The target was a DUF4160 domain-containing protein from Hyphomicrobiales.

Target sequence: MPTIFEWKGWKFLFFSLDRGEPPHVHVRKDRKELKLWLDPVRVAYNRRVPDHEVNAIVDVVNEHQKEFVDAWNRYFG

Starting nanobody sequence, numbered sequentially rather than by an antibody scheme: QLQLVESGGGLVQAGGSMRLSCAASRNFSDYIPGWHRQAPGKQRELVAKIEHEYVYYADSVKGRFTISRDNTKNTVYLQMNSLKVEDTAVYYCAAEDRDSGVLYWGQGTQVTVSS

In silico complex, binder last:
């Protein structure tokens, strides 16, 4: 379970059991979790993340999309 | 440590059904459970997992397999319908600790689908 990025207390990470799924990232803080597909960037599910935080996180993921896809391929490839 | 024990495997005719069970040694509601399989000479592959309300299935099993869990029994199930010879494999239960990333694996149960 590598943390690939941190932003404003949010951890961006992969889970080992995710191998085989399309590229995505989990974004967690406290009891909040957002799962985002990376190609294209879109919400897979949302656990307790308010809309304004979802929007900010999506912007960060869009900004780093290529880096996150490359990280996925290195970890699972 | 968390221990996982699979059961329910065996021999089944193509087109048949089988239900696998995976019993956890303690409460595992905070873990992400899944089923994987490995056919002879092939890499282990993810079959299905339950991630809160999200359920993943490999394309090869969609519409035929159903994963479910019963937290009161610390058990996860794989209902396998319309079985094909290609489903022949050792099936492993797995659980991922979301905080540490540590994986726990069962010993596996053989499923053999005969034509």
């Amino acid at each position: 379970m590598p943390t690939i990025f941190e932003w404003k207390g949010w951890k961006f990470l992969f889970f080992s059991l995710d191998r085989g799924e399309p590229p995505h990232v989990h974004v967690r803080k406290d009891r909040k979790e957002l799962k985002l597909w990376l190609d294209p960037v879109r919400v897979a599910y949302n656990r307790r993340v308010p809309d304004h935080e979802v929007n900010a996180i999506v912007d960060v993921v869009n900004e780093h999309q290529k880096e996150f896809v490359d990280a996925w391929n290195r970890y699972f490839g | 440590q968390l221990q996982l024990v699979e059961s329910g495997g065996g021999l089944v005719q193509a087109g048949g059904s089988m239900r696998l069970s995976c019993a956890a040694s303690r409460n595992f509601s905070d873990y992400i459970p899944g089923w994987h399989r490995q056919a002879p000479g092939k890499q282990r592959e993810l079959v299905a997992k339950i991630e809160h309300e999200y359920v993943y299935y490999a394309d090869s099993v969609k519409g035929r397999f159903t994963i479910s869990r019963d937290n009161t029994k610390n058990t996860v199930y794989l209902q396998m319908n319309s079985l094909k010879v290609e489903d022949t494999a050792v099936y492993y239960c797995a659980a991922e600790d979301r905080d540490s990333g540590v994986l726990y694996w069962g010993q596996g149960t053989q499923v053999t689908v005969s034509s």

All structures and binding effects here are model predictions, and experiments might show something different.

The first design carried H52Y+G101M. In the binder's CDR2, His52 lay against target Tyr45 and hydrogen-bonded to Arg47, while Gly101 in CDR3 only grazed target Met1. The edited form was predicted to perform on a par with the parent sequence, which was retained. Tyr52 kept both neighbours and hydrogen-bonded to target Glu33 instead, and Met101 reached target Leu13. Binder Tyr54 lost contact with target Glu21 and Trp37, possibly offsetting those gains.

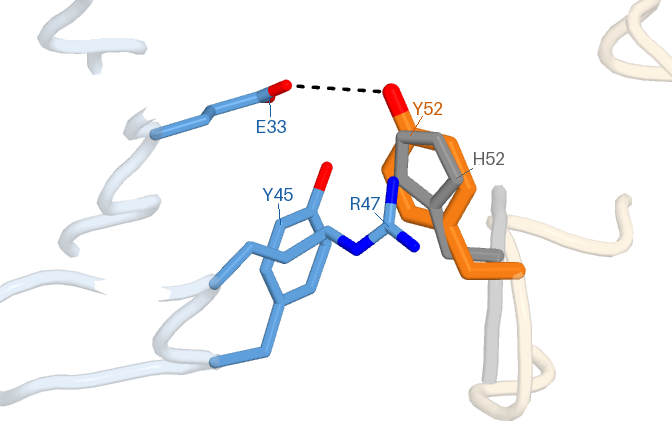
H52Y beside target Glu33, Tyr45 and Arg47, with the old side chain gray, the new one orange and target residues blue. Throughout, dashed lines are the polar contacts of just the one model drawn; some don't hold up in repeat predictions, and the text doesn't count them.

A95Y+E96S changed CDR3, where Ala95 brushed target Leu17 and Glu96 rested against target Phe15 and Leu17. Predicted affinity decreased, and the pair was discarded. Tyr95 found no stable partner and Ser96 scarcely reached Leu17. Lost packing at position 96 was a plausible cause, although the bulky tyrosine may also have contributed.

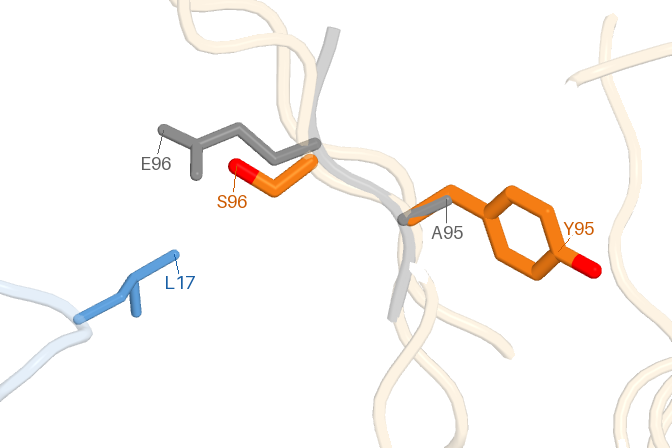
A95Y+E96S near target Leu17, with the old binder laid onto the new pose.

E51R reversed a CDR2 charge. Glu51 formed a salt bridge with target Lys35 and a hydrogen bond with Tyr45, but also sat near the target's acidic Asp18, Glu21 and Glu33. The edit was predicted to be affinity-reducing and was dropped. Arg51 paired with Glu33 and kept the Tyr45 bond, suggesting that the new salt bridge did not replace the one to Lys35.

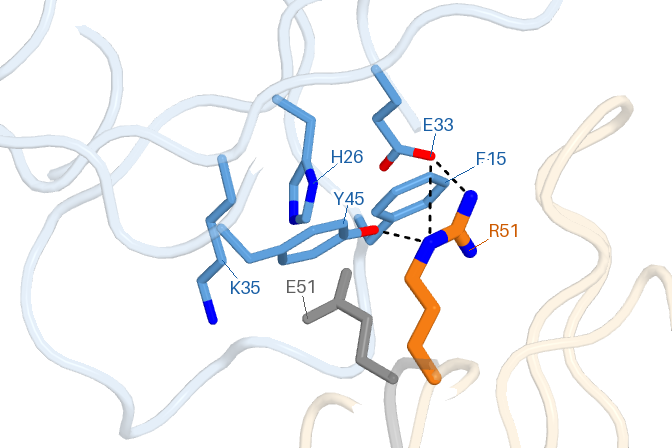
E51R among target Phe15, His26, Glu33, Lys35 and Tyr45.

H52Y+V55T replaced His52, the neighbour of target Tyr45 and Arg47, together with Val55, a CDR2 residue without lasting target contact. This form outperformed the parent sequence in the predictions and replaced it. Tyr52 again hydrogen-bonded to target Glu33, while Thr55 stayed off the interface. Binder Ile32, Leu46 and Tyr56 gained contacts with target Phe15, Gly20 and Pro22, respectively, although Tyr54 again lost target Glu21 and Trp37. The binder may have settled more favourably, but neither edit could be credited alone.

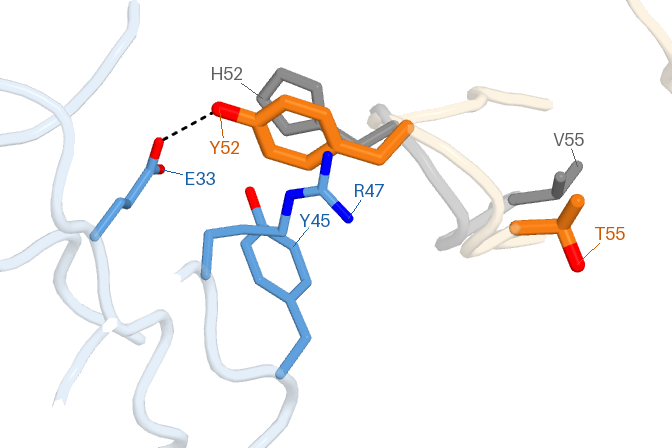
H52Y+V55T with target Glu33, Tyr45 and Arg47.

E96Q+R98L removed two CDR3 charges. Glu96 lay along target Phe15, Ser16 and Leu17, hydrogen-bonding to the backbone of the latter two. Arg98 touched Phe15, formed a salt bridge with target Glu33 and bonded through its own backbone to target Arg28. Computed affinity fell sharply, so the parent sequence stood. Gln96 retained only the Leu17 contact, and Leu98 kept Phe15 and Arg28 but lost the salt bridge. Either set of lost polar interactions could have been responsible.

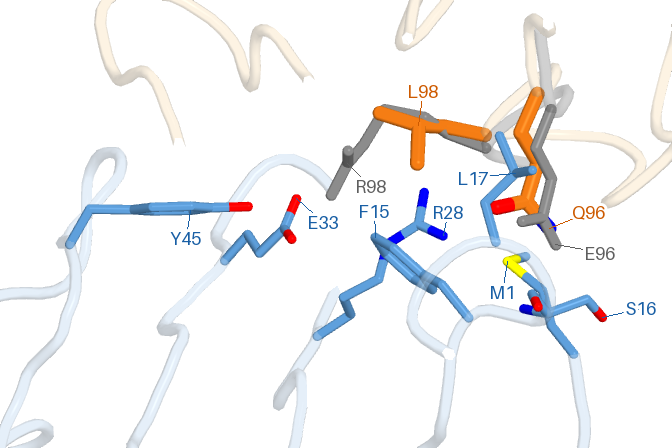
E96Q+R98L facing target Phe15, Ser16, Leu17, Arg28 and Glu33.

R98N+L103F altered Arg98, the partner of target Glu33, and Leu103, a CDR3 residue touching target Leu17. The pair was modelled as strongly affinity-reducing and was not kept. Phe103 still met Leu17, whereas Asn98 left target Phe15 and offered Glu33 only a hydrogen bond. A short, neutral amide probably substituted poorly for arginine, though an effect of Phe103 was not excluded.

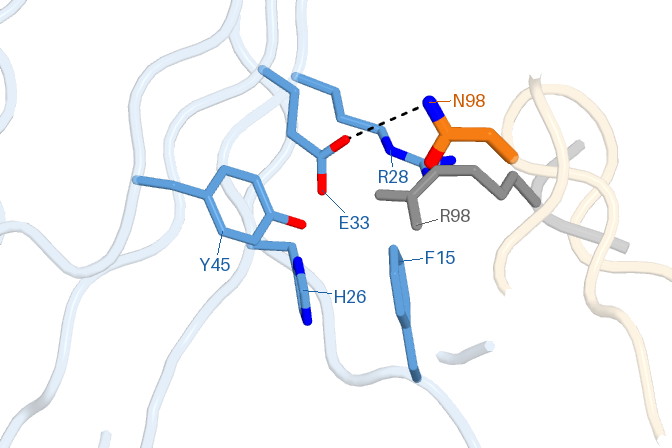
R98N with target Phe15, His26, Arg28, Glu33 and Tyr45.

S100T+V102A lay in CDR3, where Ser100 skimmed target Met1 and Val102 had no consistent partner. Against the target, this form was predicted to perform better, and it became the parent sequence. Thr100 remained marginal to Met1 and Ala102 made no stable contact, so the contacts did not explain the gain.

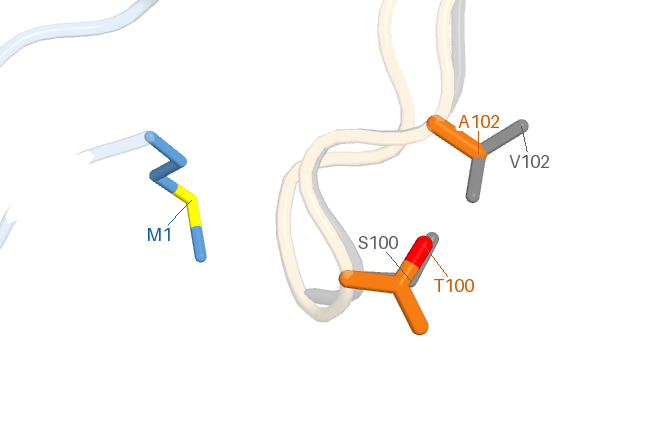
S100T+V102A near target Met1.

E51K placed lysine where binder Glu51 engaged target Lys35 and Tyr45. Expected affinity dropped steeply, and the edit was rejected. Like arginine, Lys51 paired with target Glu33 and preserved the Tyr45 bond. Losing the acidic partner for Lys35 was again the likely cost, but the contacts did not clearly show why the penalty was larger.

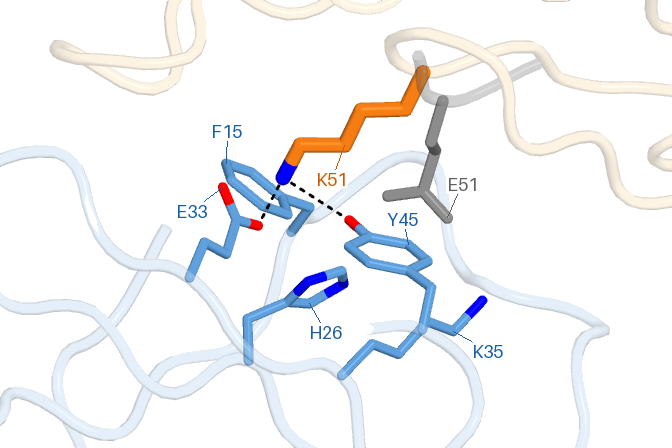
E51K among target Phe15, His26, Glu33, Lys35 and Tyr45.

P33V replaced a CDR1 proline that had no persistent contact with the target. The edit was predicted to enhance affinity and was carried forward. Val33 also stayed clear of the target, but binder Ile32 and Lys49 now pressed against target Leu17, while binder Trp105 withdrew from it. Removing proline's backbone constraint may have let nearby residues fit around Leu17.

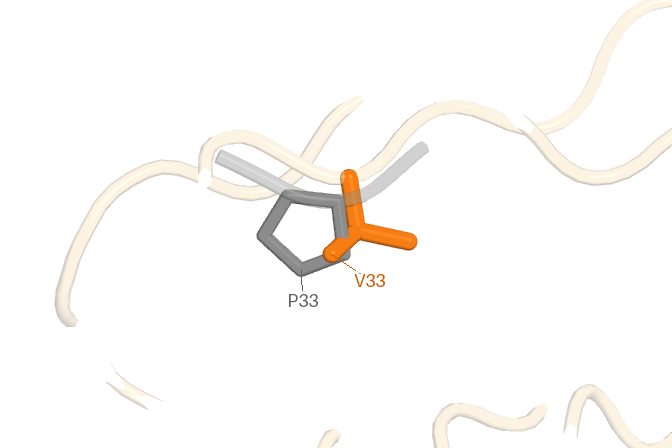
P33V, with no target residue close enough to be drawn.

E96N shortened and neutralised the binder side chain that spanned target Phe15, Ser16 and Leu17. In the predictions, this form performed worse than the parent sequence and was set aside. Asn96 preserved the hydrogen bonds to the target backbone but no longer lay against Phe15 or Ser16. Because serine and the longer glutamine had also lost Phe15, glutamate's reach and charge may both have mattered.

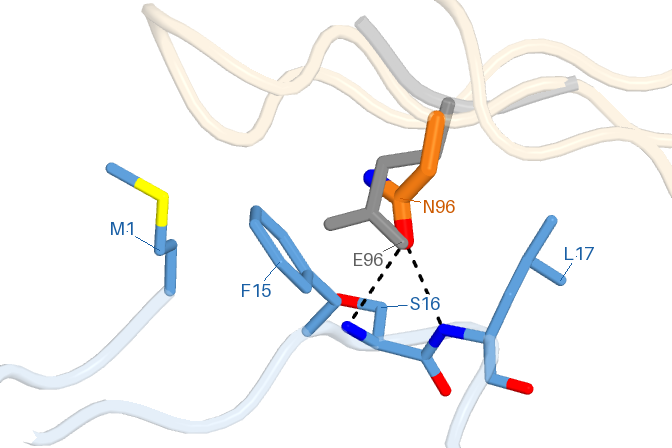
E96N beside target Met1, Phe15, Ser16 and Leu17.

G101M, now made alone, added a side chain where binder Gly101 had only glancing contact with target Met1. Predicted affinity stayed about the same, and glycine was retained. Met101 reached target Leu13 and Phe15, but this extra hydrophobic contact apparently brought little net benefit.

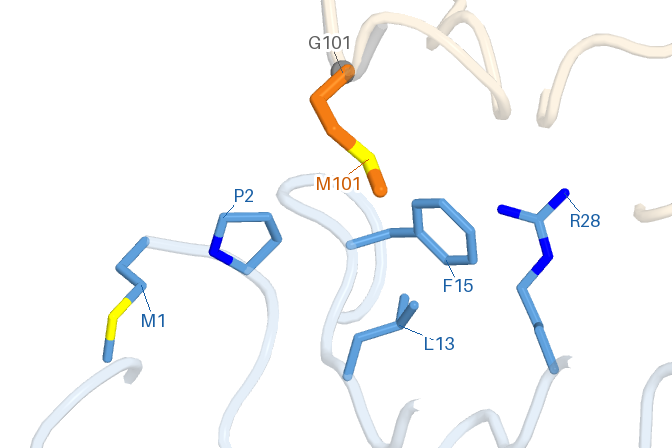
G101M with target Met1, Pro2, Leu13, Phe15 and Arg28.

E51V+Y54V changed Glu51, which bridged to target Lys35, and Tyr54, whose ring extended from CDR2 onto target Tyr45 and Arg47. The combination was computed to be strongly affinity-reducing and was discarded. Val51 had no stable partner, Val54 touched only Tyr45, and binder Tyr52 lost its hold on target Glu33 and Tyr45. The two small side chains probably undermined the wider CDR2 network.

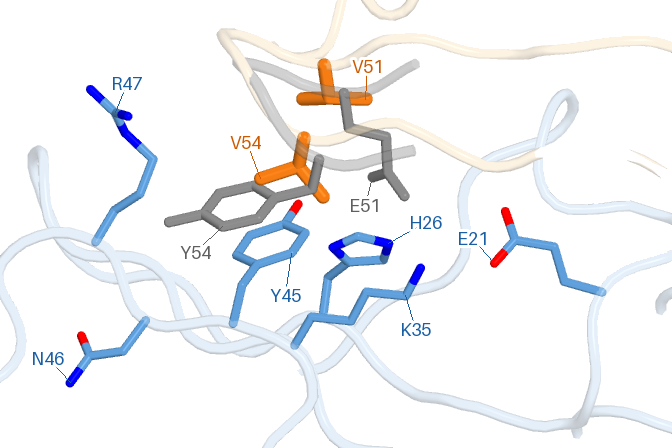
E51V+Y54V near target Glu21, Lys35, Tyr45 and Arg47.

A94W+R98I enlarged Ala94, a CDR3 residue adjoining target Leu17, and replaced Arg98, which engaged target Phe15, Arg28 and Glu33. This form was predicted to bind less well than the parent sequence, which was kept. Trp94 still met Leu17, and Ile98 retained Phe15 and Arg28 but not Glu33. The missing salt bridge fitted the other results at position 98, although tryptophan may have contributed, since contacts around Leu17 were rearranged.

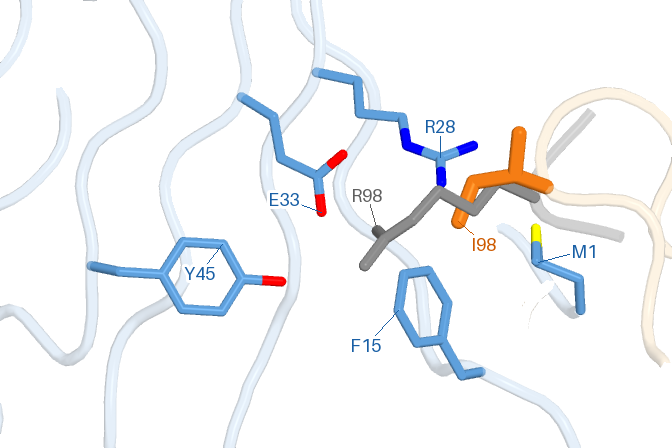
R98I with target Met1, Phe15, Arg28, Glu33 and Tyr45.

Y54G+T100P removed the binder ring lying against target Tyr45 and Arg47 and replaced Thr100, which just brushed target Met1. Modelled affinity decreased greatly, and neither edit was kept. Pro100 gained contact with target Met1 and Phe15, but Gly54 hardly reached Tyr45, and binder Tyr52 again lost target Glu33 and Tyr45. The Tyr54 ring may have helped position Tyr52, though proline could also have strained CDR3.

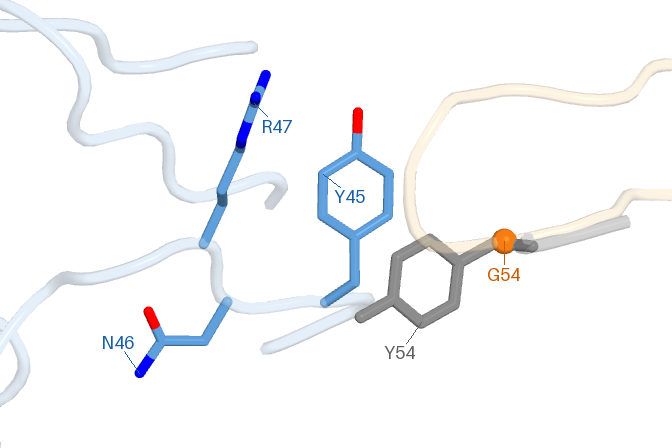
Y54G beside target Tyr45, Asn46 and Arg47.

Y56F removed the hydroxyl from a CDR2 tyrosine nestled against target Glu21, Pro22 and Trp37. The edit was predicted to be affinity-neutral, and the parent sequence was unchanged. Phe56 kept the same neighbours, suggesting that the aromatic ring supplied the useful contact.

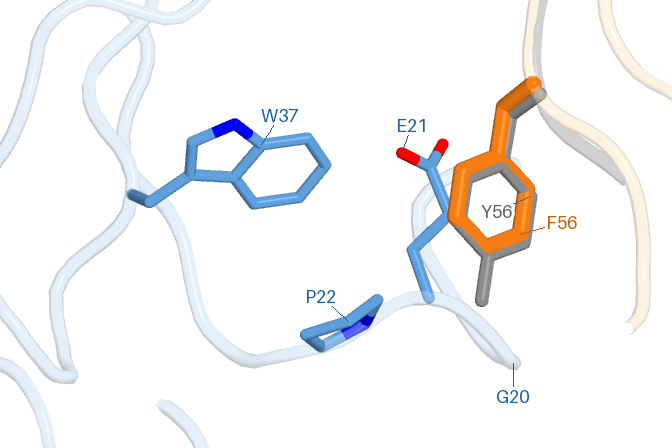
Y56F against target Gly20, Glu21, Pro22 and Trp37.

E51R+Y54K introduced positive charges where binder Glu51 paired with target Lys35 and binder Tyr54 met target Tyr45 and Arg47. This form performed far worse than the parent sequence in the predictions and was dropped. No reliable binding arrangement emerged, so new contacts could not be assigned. Repulsion from Lys35 and Arg47 was one possible explanation.

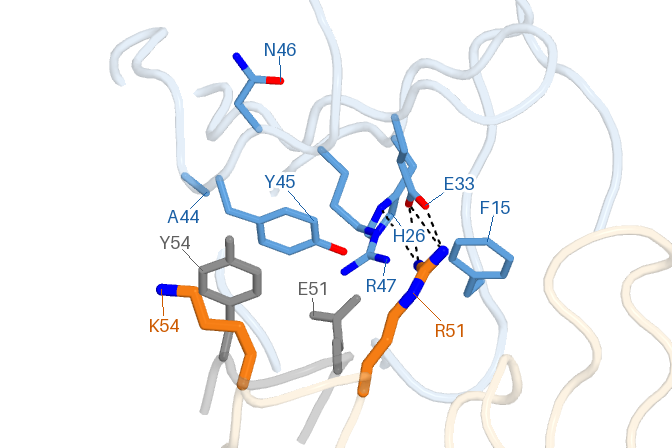
E51R+Y54K with target Phe15, His26, Glu33, Tyr45 and Arg47.

E51V, on its own, removed the binder carboxylate that engaged target Lys35 and Tyr45 amid several target acids. Predicted affinity declined, and glutamate was retained. Val51 still touched Tyr45 but formed neither the salt bridge nor the hydrogen bond, and binder Tyr52 lost target Glu33 and Tyr45. With neutral and basic replacements both disfavoured, the Lys35 pairing appeared to outweigh any repulsion from the nearby acids.

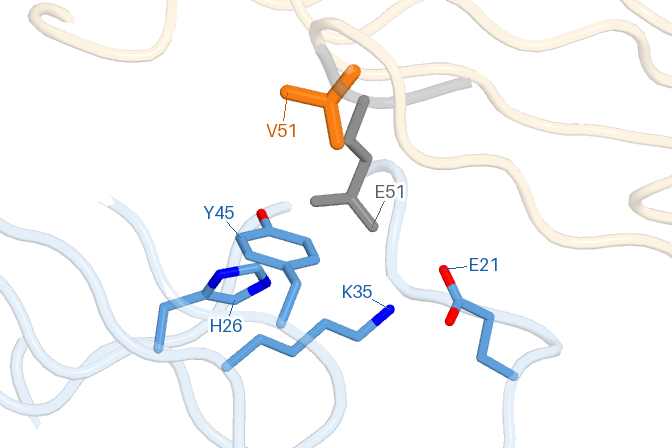
E51V near target Glu21, His26, Lys35 and Tyr45.

The best design overall carried P33V+H52Y+V55T+S100T+V102A. It was predicted to bind far better than the starting nanobody, and its interface was modelled with confidence.

Final sequence: QLQLVESGGGLVQAGGSMRLSCAASRNFSDYIVGWHRQAPGKQRELVAKIEYEYTYYADSVKGRFTISRDNTKNTVYLQMNSLKVEDTAVYYCAAEDRDTGALYWGQGTQVTVSS

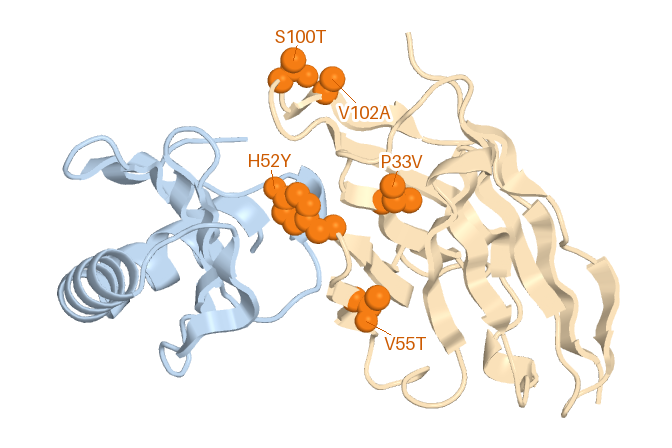
The whole final complex, with the target pale blue, the binder pale orange and side chains that differ from the start as orange spheres.

Taken together, the predictions favoured a binder with Glu51 to pair with target Lys35, and Glu96 to lie along target Phe15, Ser16 and Leu17 while bonding to the backbone there. They also favoured Arg98 opposite target Glu33 and aromatic Tyr54 against target Tyr45 and Arg47, although both were varied only alongside other edits. Position 56 accepted either tyrosine or phenylalanine. Binder Lys49 formed salt bridges with target Asp18 and Glu21, and binder Asp99 with target Arg28, but neither was varied.

Around this core, predicted binding improved with binder Val33 and with the pairs Tyr52 plus Thr55 and Thr100 plus Ala102, even though only Tyr52 made substantial target contact. The changes to avoid were basic or small hydrophobic residues at binder position 51, shorter neutral residues at 96 and, less certainly, loss of the charge at 98 or the ring at 54. Added hydrophobic bulk in CDR3 brought no predicted gain in the designs that placed it at positions 94, 95, 101 or 103.